The target, a Uma2 family endonuclease from Armatimonas (possibly one domain of it): MATQMERPRLRLTQAHVKLMLDANLITPHDYELIDGDLIEKMPQNQPHSAANDNGYDTLTALFGRGFVQHSAPIYINNSTSPEPDLAVLKQHRRTYTDNPAASECSLVVEVSDSTLAYDRTTKAELYARAGIPEYWIVNLNARTLIVHRSPTDEGYGELRTLTETDSVTPLGQSSSVAVADLF

The starting design, a 68-residue minibinder: MREFLFRVEDRGQRYLIAVRYYEPDDEDPPEPGPPVRRLQILNEVPDEPEPEAVLEVLRRFFEELRAQ

Predicted structure:
């Protein structure tokens, strides 16, 4: 056997991140905490920023002001708090004193350019295990919407890819969203 | 991948803490992930140090990183 040794991981926790923020060692929104790792968030380019803003406007019109969180963390567990581009909340944002838990999210959206492989695999599995009922990837390069539903411990059980000529009705809603409006 | 090693003492126990730092174009990332920087922490002893000792390691890491 090769002499390869696996050293134990120390998973960073919410407490570690709080200490780092309080000490100004990191700046808010610079990193996501994912399974104990710190993952850097890069500045958005114009197409990504525009799609974020378009998605926010579109979802706010459907779900109401104060029910859509924009580029802010959600809580999944003690070592995991991602920052999705958009999250639709079950309650008005004024009711939360801490980051909303995954159970408070009816829809999570990632706007994806160079991160599609990550958003489609690691992030999708993360959100599905957290029980988030609906997950969207706005794929900027292909100009498509990937809709995930039916979360399981192994991932989402339902996946649909939609184009700019399609519409989607978010779970529990009666009104549709034109996919073209998200770009 | 760059690895930084730190010795830290916490409540009479000595720890050897590694901070692994990945750049977007590193050759062998730990798993499929975004093309961004990431930090992973490794601890060579069975017991975990208190969060404040981990913070001290991370402070020294960021100071060393910025010095470059």
């Amino acid at each position: 056997m090769a002499t390869q040794m696996e050293r134990p991981r120390l998973r960073l926790t919410q407490a570690h991140v709080k200490l780092m923020l309080d000490a100004n060692l990191i700046t808010p929104h610079d990193y996501e905490l994912i399974d104990g790792d710190l993952i850097e968030k890069m500045p958005q380019n114009q197409p990504h920023s525009a799609a974020n803003d378009n998605g926010y406007d579109t979802l706010t019109a459907l779900f109401g002001r104060g029910f859509v969180q924009h580029s802010a963390p959600i809580y999944i567990n003690n070592s995991t708090s991602p920052e999705p581009d958009l999250a639709v909340l079950k309650q008005h944002r004024r009711t939360y004193t801490d980051n909303p838990a995954a159970s408070e999210c009816s829809l999570v959206v990632e706007v994806s350019d160079s991160t599609l492989a990550y958003d489609r695999t690691t992030k999708a599995e993360l959100y599905a295990r957290a029980g988030i009922p609906e997950y969207w990837i706005v794929n900027l390069n292909a100009r498509t919407l990937i809709v995930h539903r039916s979360p399981t411990d192994e991932g989402y059980g339902e996946l649909r890819t939609l184009t700019e000529t399609d519409s989607v009705t978010p779970l529990g809603q009666s009104s549709s969203v034109a996919v073209a409006d998200l770009f | 991948m760059r690895e930084f090693l730190f010795r830290v003492e916490d409540r009479g126990q000595r720890y050897l803490i590694a901070v692994r730092y990945y750049e977007p174009d590193d050759e062998d990332p730990p798993e499929p992930g975004p093309p961004v920087r990431r930090l992973q922490i490794l601890n060579e002893v069975p017991d975990e140090p208190e969060p404040e000792a981990v913070l001290e390691v991370l402070r020294r890491f960021f100071e060393e990183l910025r010095a470059q």

The site on the target comprised a loop (R7 to L12), a strand (D37 to E40) and a largely hydrophobic patch (H16, L19, M20, L25 and I26), with Y118 on a further helix. The binder's third strand formed backbone hydrogen bonds with the target's strand and loop, while its helix covered the patch. All structures and binding effects described here were computed, and none should be taken as an experimental result.

Each candidate was made from, and compared with, the best design so far, called the template.

## Candidate 1: R37I

R37I produced a large predicted gain and was carried forward. In the binder's third strand, R37 had formed a salt bridge and a backbone hydrogen bond with target E40. I37 instead paired with the backbone of target L38 and rested against target Y31 and L38.

The strand had slipped two residues in register: binder P35 now paired with target E40, which also gained a hydrogen bond from binder Y21. Target R7 lost both its salt bridge to binder E3 and the nearby like charge of binder R20. Isoleucine, hydrophobic and well suited to strands, probably favored the new alignment.

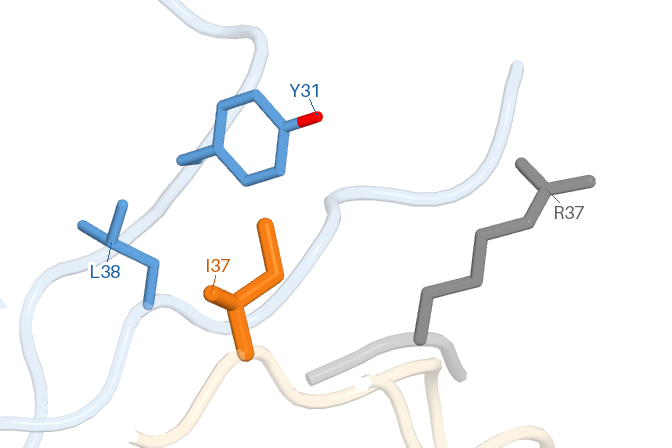
R37I beside target Y31 and L38, with the old binder laid onto the new pose, the old side chain gray, the new one orange and target residues blue. Each close-up shows one of several predicted models, with close polar atoms joined by dashes; the text follows the consensus of the predictions, so the two can differ.

## Candidate 2: E48D

E48D left predicted affinity about the same, and the template stood. This binder loop residue traded a glancing contact with target R9 for contact with target L10, while keeping its negative charge.

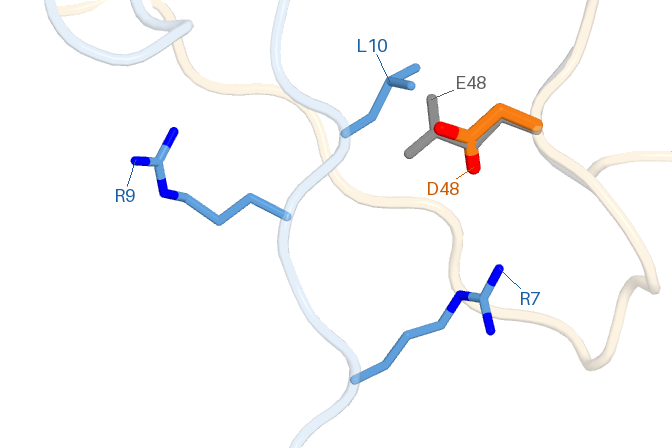
E48D with target R7, R9 and L10.

## Candidate 3: P35R

P35R made no appreciable difference in silico and was not kept. At this loop position, both proline and arginine lay against target E40 and hydrogen-bonded to it backbone to backbone, which may explain why the side chain mattered little.

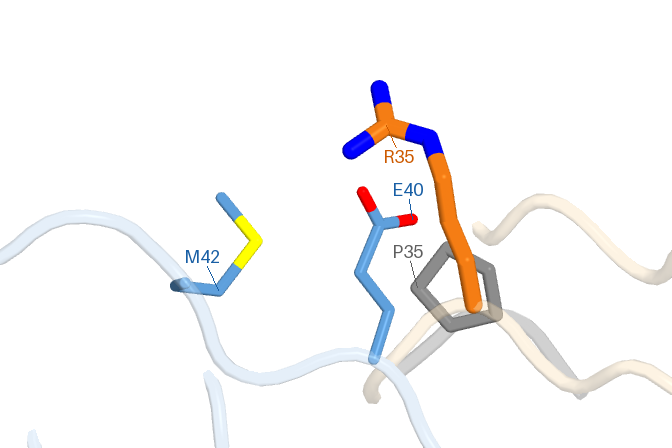
P35R near target E40 and M42.

## Candidate 4: I37V and L55I

Together, I37V and L55I were computed to be neutral, so the template remained. Binder V37 kept the pairing with target L38 but no longer reached target Y31. In the helix, residue 55 exchanged target M20 for H16 while retaining L19, and binder F62 lost target L25. The interface apparently tolerated modest repacking.

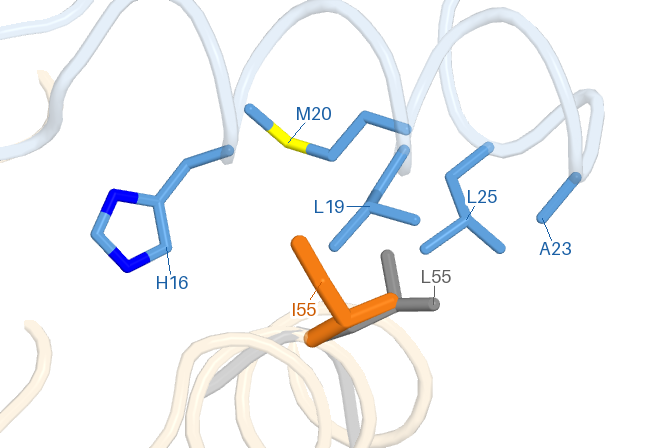
L55I among target H16, L19, M20, A23 and L25.

## Candidate 5: P34D and V54A

P34D with V54A was expected to reduce affinity greatly and was discarded. Binder P34, in a loop, had nestled against target I39, M42 and Y118, and binder V54, in the helix, against target L10 and H16. The candidate could not be placed reliably, so its contacts were unknown. A charge in a nonpolar setting, a smaller helix side chain, or both could have been responsible.

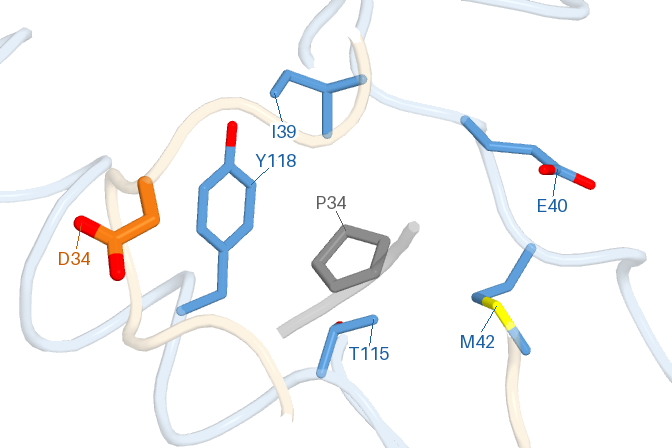
P34D laid onto the earlier design's pose, with target I39, E40, M42, T115 and Y118.

## Candidate 6: E52L

E52L brought neither a predicted gain nor a loss and was set aside. Glutamate at this helix position already touched target L19, and the more hydrophobic leucine found no additional partner.

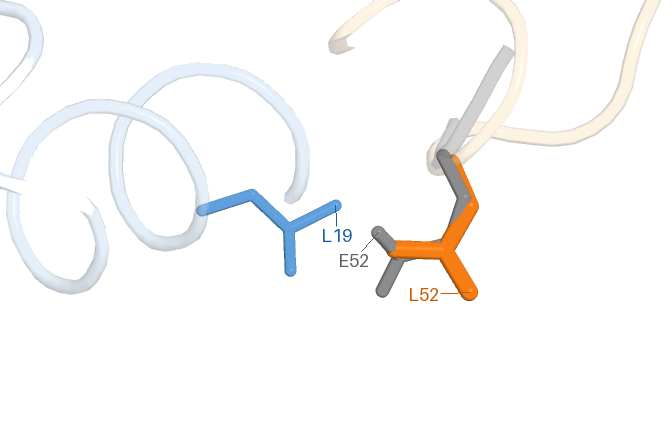
E52L next to target L19.

## Candidate 7: I37V

Alone, I37V roughly matched the template in silico and did not replace it. Valine, one carbon smaller, gave up target Y31 but preserved the packing and backbone bond with target L38. This suggested that strand alignment mattered more than reaching the tyrosine.

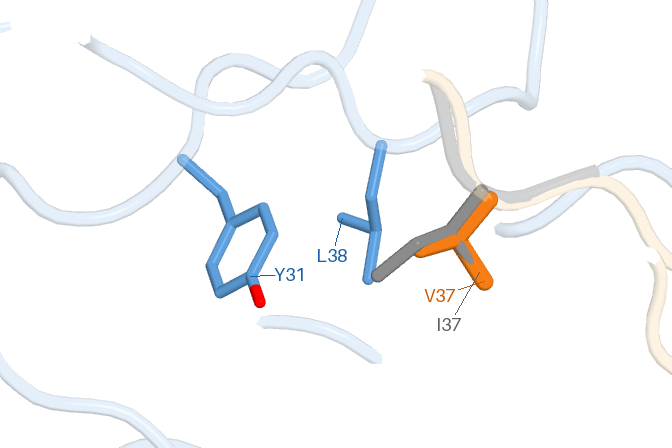
I37V with target Y31 and L38.

## Candidate 8: P32V and L39R

The pair P32V and L39R caused a large predicted loss and was dropped. Loop residue 32 went from resting on target A117 to grazing A117 and Y118. Strand residue 39 retained its backbone pairing with target L10, added another hydrogen bond to it, and still lay against target L10 and L12. Placing a charge against those leucines was plausibly costly, although neither mutation was tested alone.

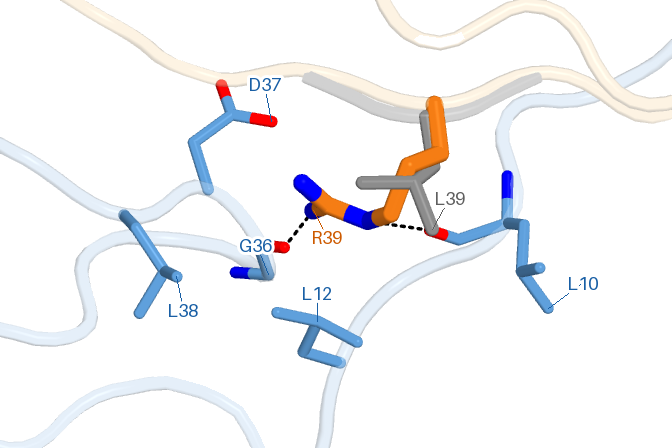
L39R with target L10, L12, G36, D37 and L38.

## Candidate 9: V36K

Predicted affinity hardly moved with V36K, and valine stayed. In the binder's third strand it had contacted target D37 and I39. Lysine kept only I39, forming no salt bridge with the aspartate despite their opposite charges.

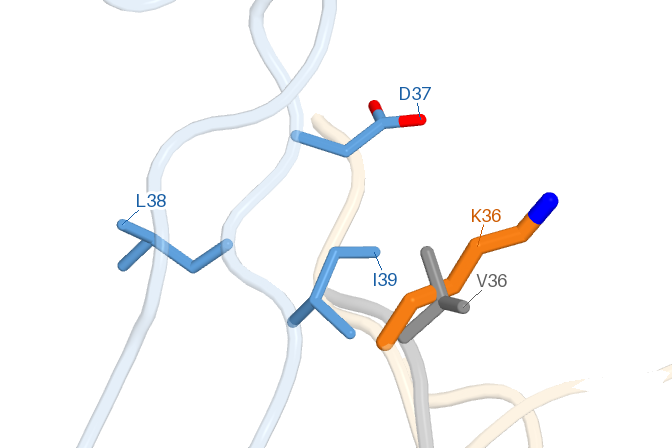
V36K alongside target D37, L38 and I39.

## Candidate 10: E52Q

E52Q performed much like the template in silico and was not adopted. The amide removed a charge from the binder's helix and only brushed target L19, suggesting that the original contact contributed little.

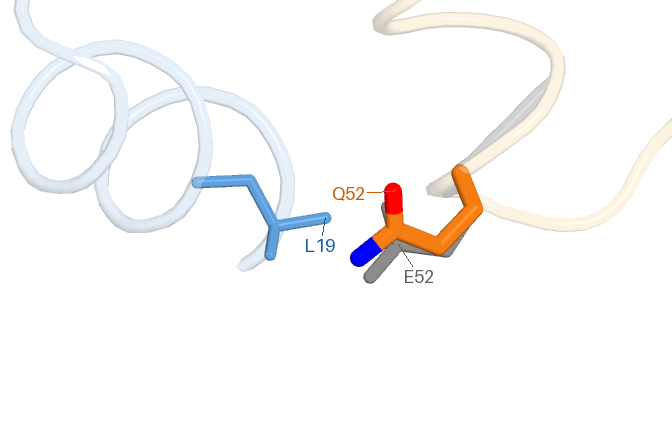
E52Q near target L19.

## Candidate 11: I37Y and E44F

Combining I37Y and E44F underperformed in silico, so neither was retained. Binder Y37 lay against target E40 and M42, and the strand returned to its starting register, with binder residues 37 and 39 pairing with target E40 and L38. In the following loop, F44 touched target R7 but could not keep the salt bridge. The ring at 37 may have been too bulky for the shifted alignment, though E44F could have shared the blame.

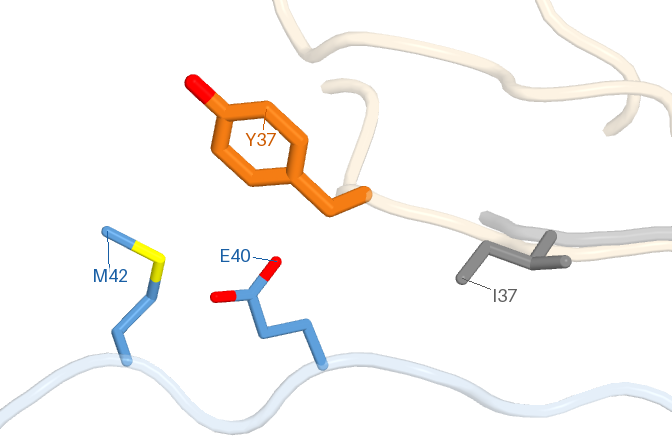
I37Y with target E40 and M42, the old binder laid onto the new pose.

## Candidate 12: R59I

R59I was not expected to alter affinity, leaving the template in place. Both side chains at this helix position leaned on target L25, so the contact probably needed no charge.

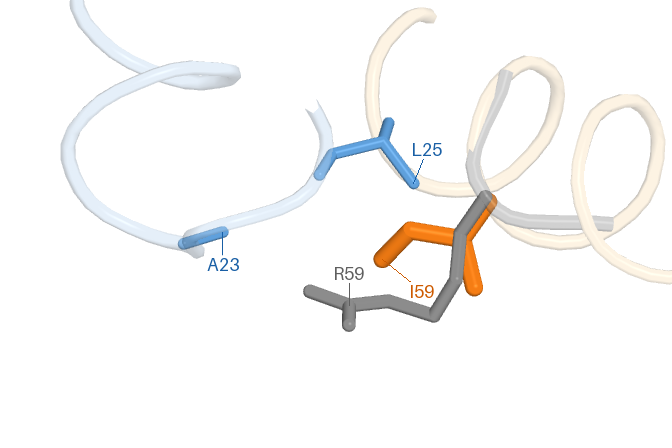
R59I beside target A23 and L25.

## Candidate 13: P49F and E52L

A predicted loss followed from P49F with E52L, and the pair was rejected. Loop residue 49 still met target L10 and helix residue 52 still met target L19, but binder L42 lost its backbone hydrogen bond to target R7. Because E52L alone had been neutral, P49F was the likelier cause, perhaps because proline had held the loop in shape.

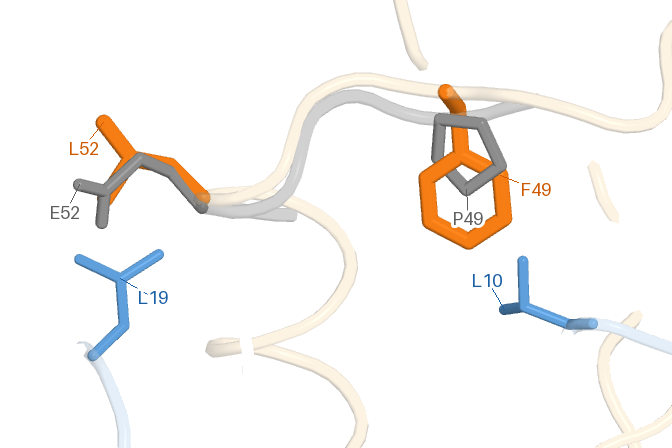
P49F and E52L with target L10 and L19.

## Candidate 14: E44Q and P51I

E44Q and P51I together had little computed effect and were not kept. Loop residue 44 lost its salt bridge with target R7, whereas I51, early in the binder's helix, settled against target A15, H16 and L19 more fully than proline had. Binder F62 lost target L25. These changes may have canceled, or each may have been minor.

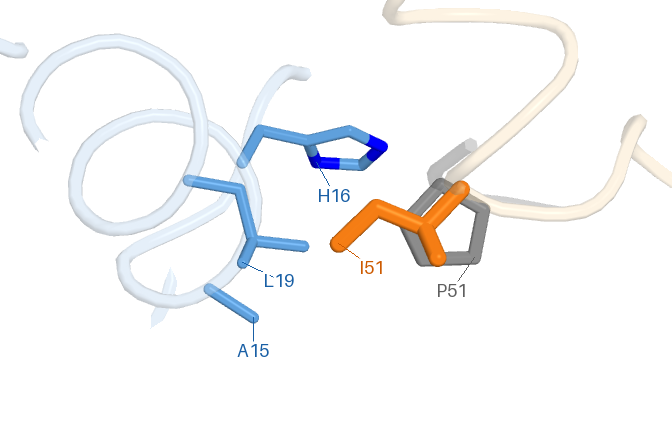
P51I with target A15, H16 and L19.

## Candidate 15: L58N

L58N proved about neutral in silico, and leucine remained. Asparagine at this helix position kept contact with target M20 but lost target L12. The contacts did not explain why a polar residue was tolerated there.

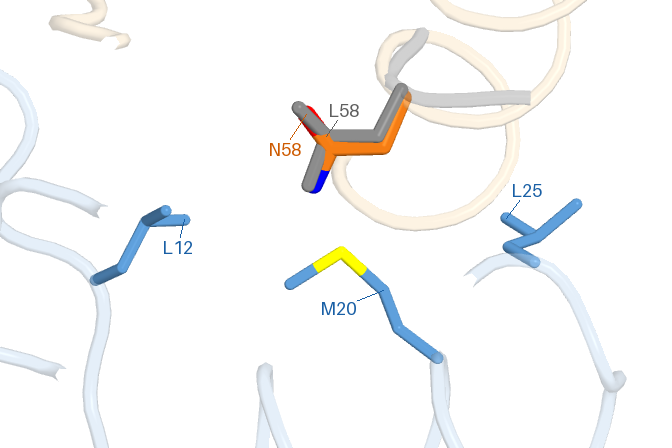
L58N near target L12, M20 and L25.

## Candidate 16: L39Y and R59E

L39Y plus R59E was expected to reduce affinity, so the template was unchanged. Binder Y39 kept the strand's contacts with target L10 and L12, and binder E59 still touched target L25. Along the helix, binder P51 gained target A15 and H16, while binder L55 lost target M20. The larger ring might have nudged the helix, but its effect could not be separated from the charge reversal.

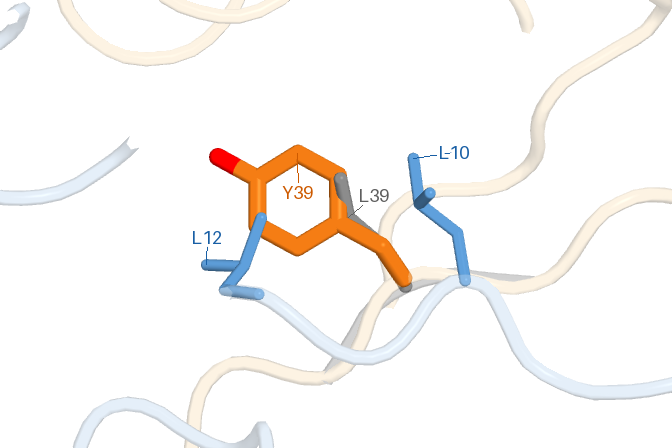
L39Y against target L10 and L12.

## Candidate 17: L42E and R59T

With L42E and R59T, predicted affinity held steady, and neither was adopted. Loop residue 42 bonded to target R7 through its backbone, which glutamate could also do. The shorter threonine in the helix only skimmed target L25, at no evident cost.

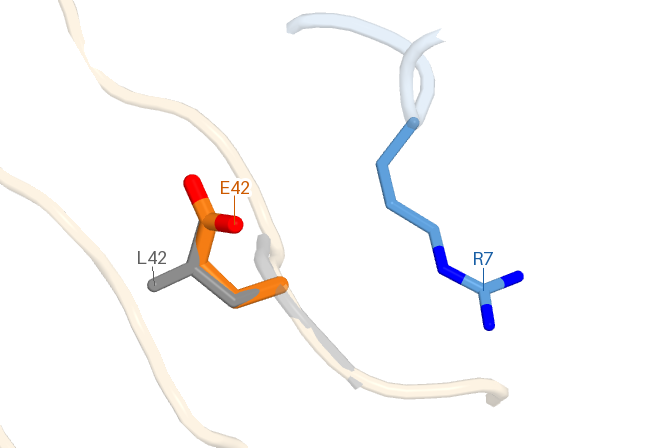
L42E beside target R7.

## Candidate 18: E31Y and Q40Y

E31Y with Q40Y outperformed the template in silico, and both were kept. Binder E31, in a loop, had scarcely reached target I39, Y118 and T122. Tyrosine fitted against all three and against target I34 and D37, hydrogen-bonding to D37 and the backbone of I34.

In the third strand, Y40 replaced glutamine's hydrogen bond to the backbone of target R7 with packing along target R7, P8 and R9. Target R7 also regained its salt bridge with binder E3 and its proximity to binder R20, and lost its bond to binder L42. Broader aromatic packing probably helped, but neither tyrosine could be credited alone.

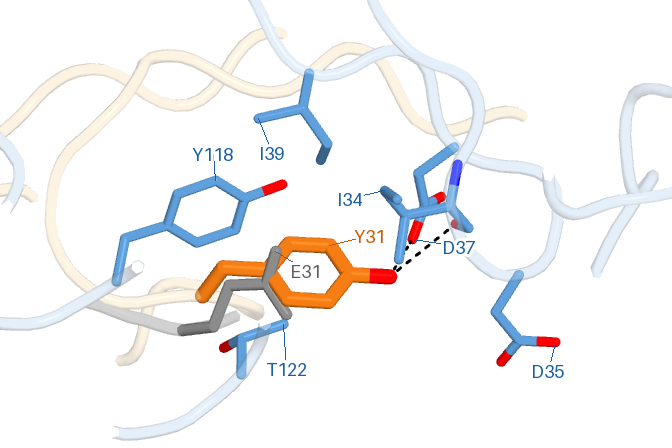
E31Y among target I34, D35, D37, I39, Y118 and T122.

## The resulting design

The best design combined E31Y, R37I and Q40Y: MREFLFRVEDRGQRYLIAVRYYEPDDEDPPYPGPPVIRLYILNEVPDEPEPEAVLEVLRRFFEELRAQ

Its interface was modeled with confidence, and the mutations together were expected to enhance affinity greatly over the start.

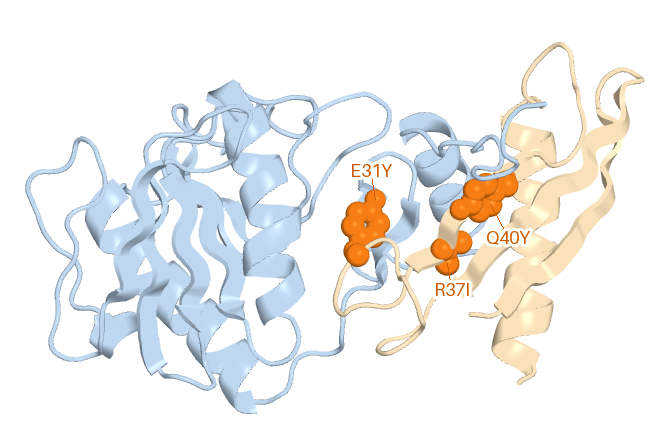
The final complex, with the target pale blue, the binder pale orange and side chains that differ from the start as orange spheres.

The predictions favored a binder whose backbone at positions 35, 37, 39 and 41 paired with target E40, L38, L10 and P8, respectively. That alignment went with a β-branched hydrophobic residue at 37, either isoleucine or valine. Tyrosines at binder 31 and 40 helped as a pair. Binder V54, L55, L58 and F62 covered the hydrophobic patch, although 55 and 58 accepted substitutions, as did 35, 36, 48, 52 and 59.

The predictions argued against arginine at binder 37 and, less certainly because the mutations came in pairs, against tyrosine there, charge or aromatic bulk in place of L39, phenylalanine in place of P49, and P34D combined with V54A. Overall, they favored preserving the shifted strand register and its aliphatic side chains, then extending the packing around them.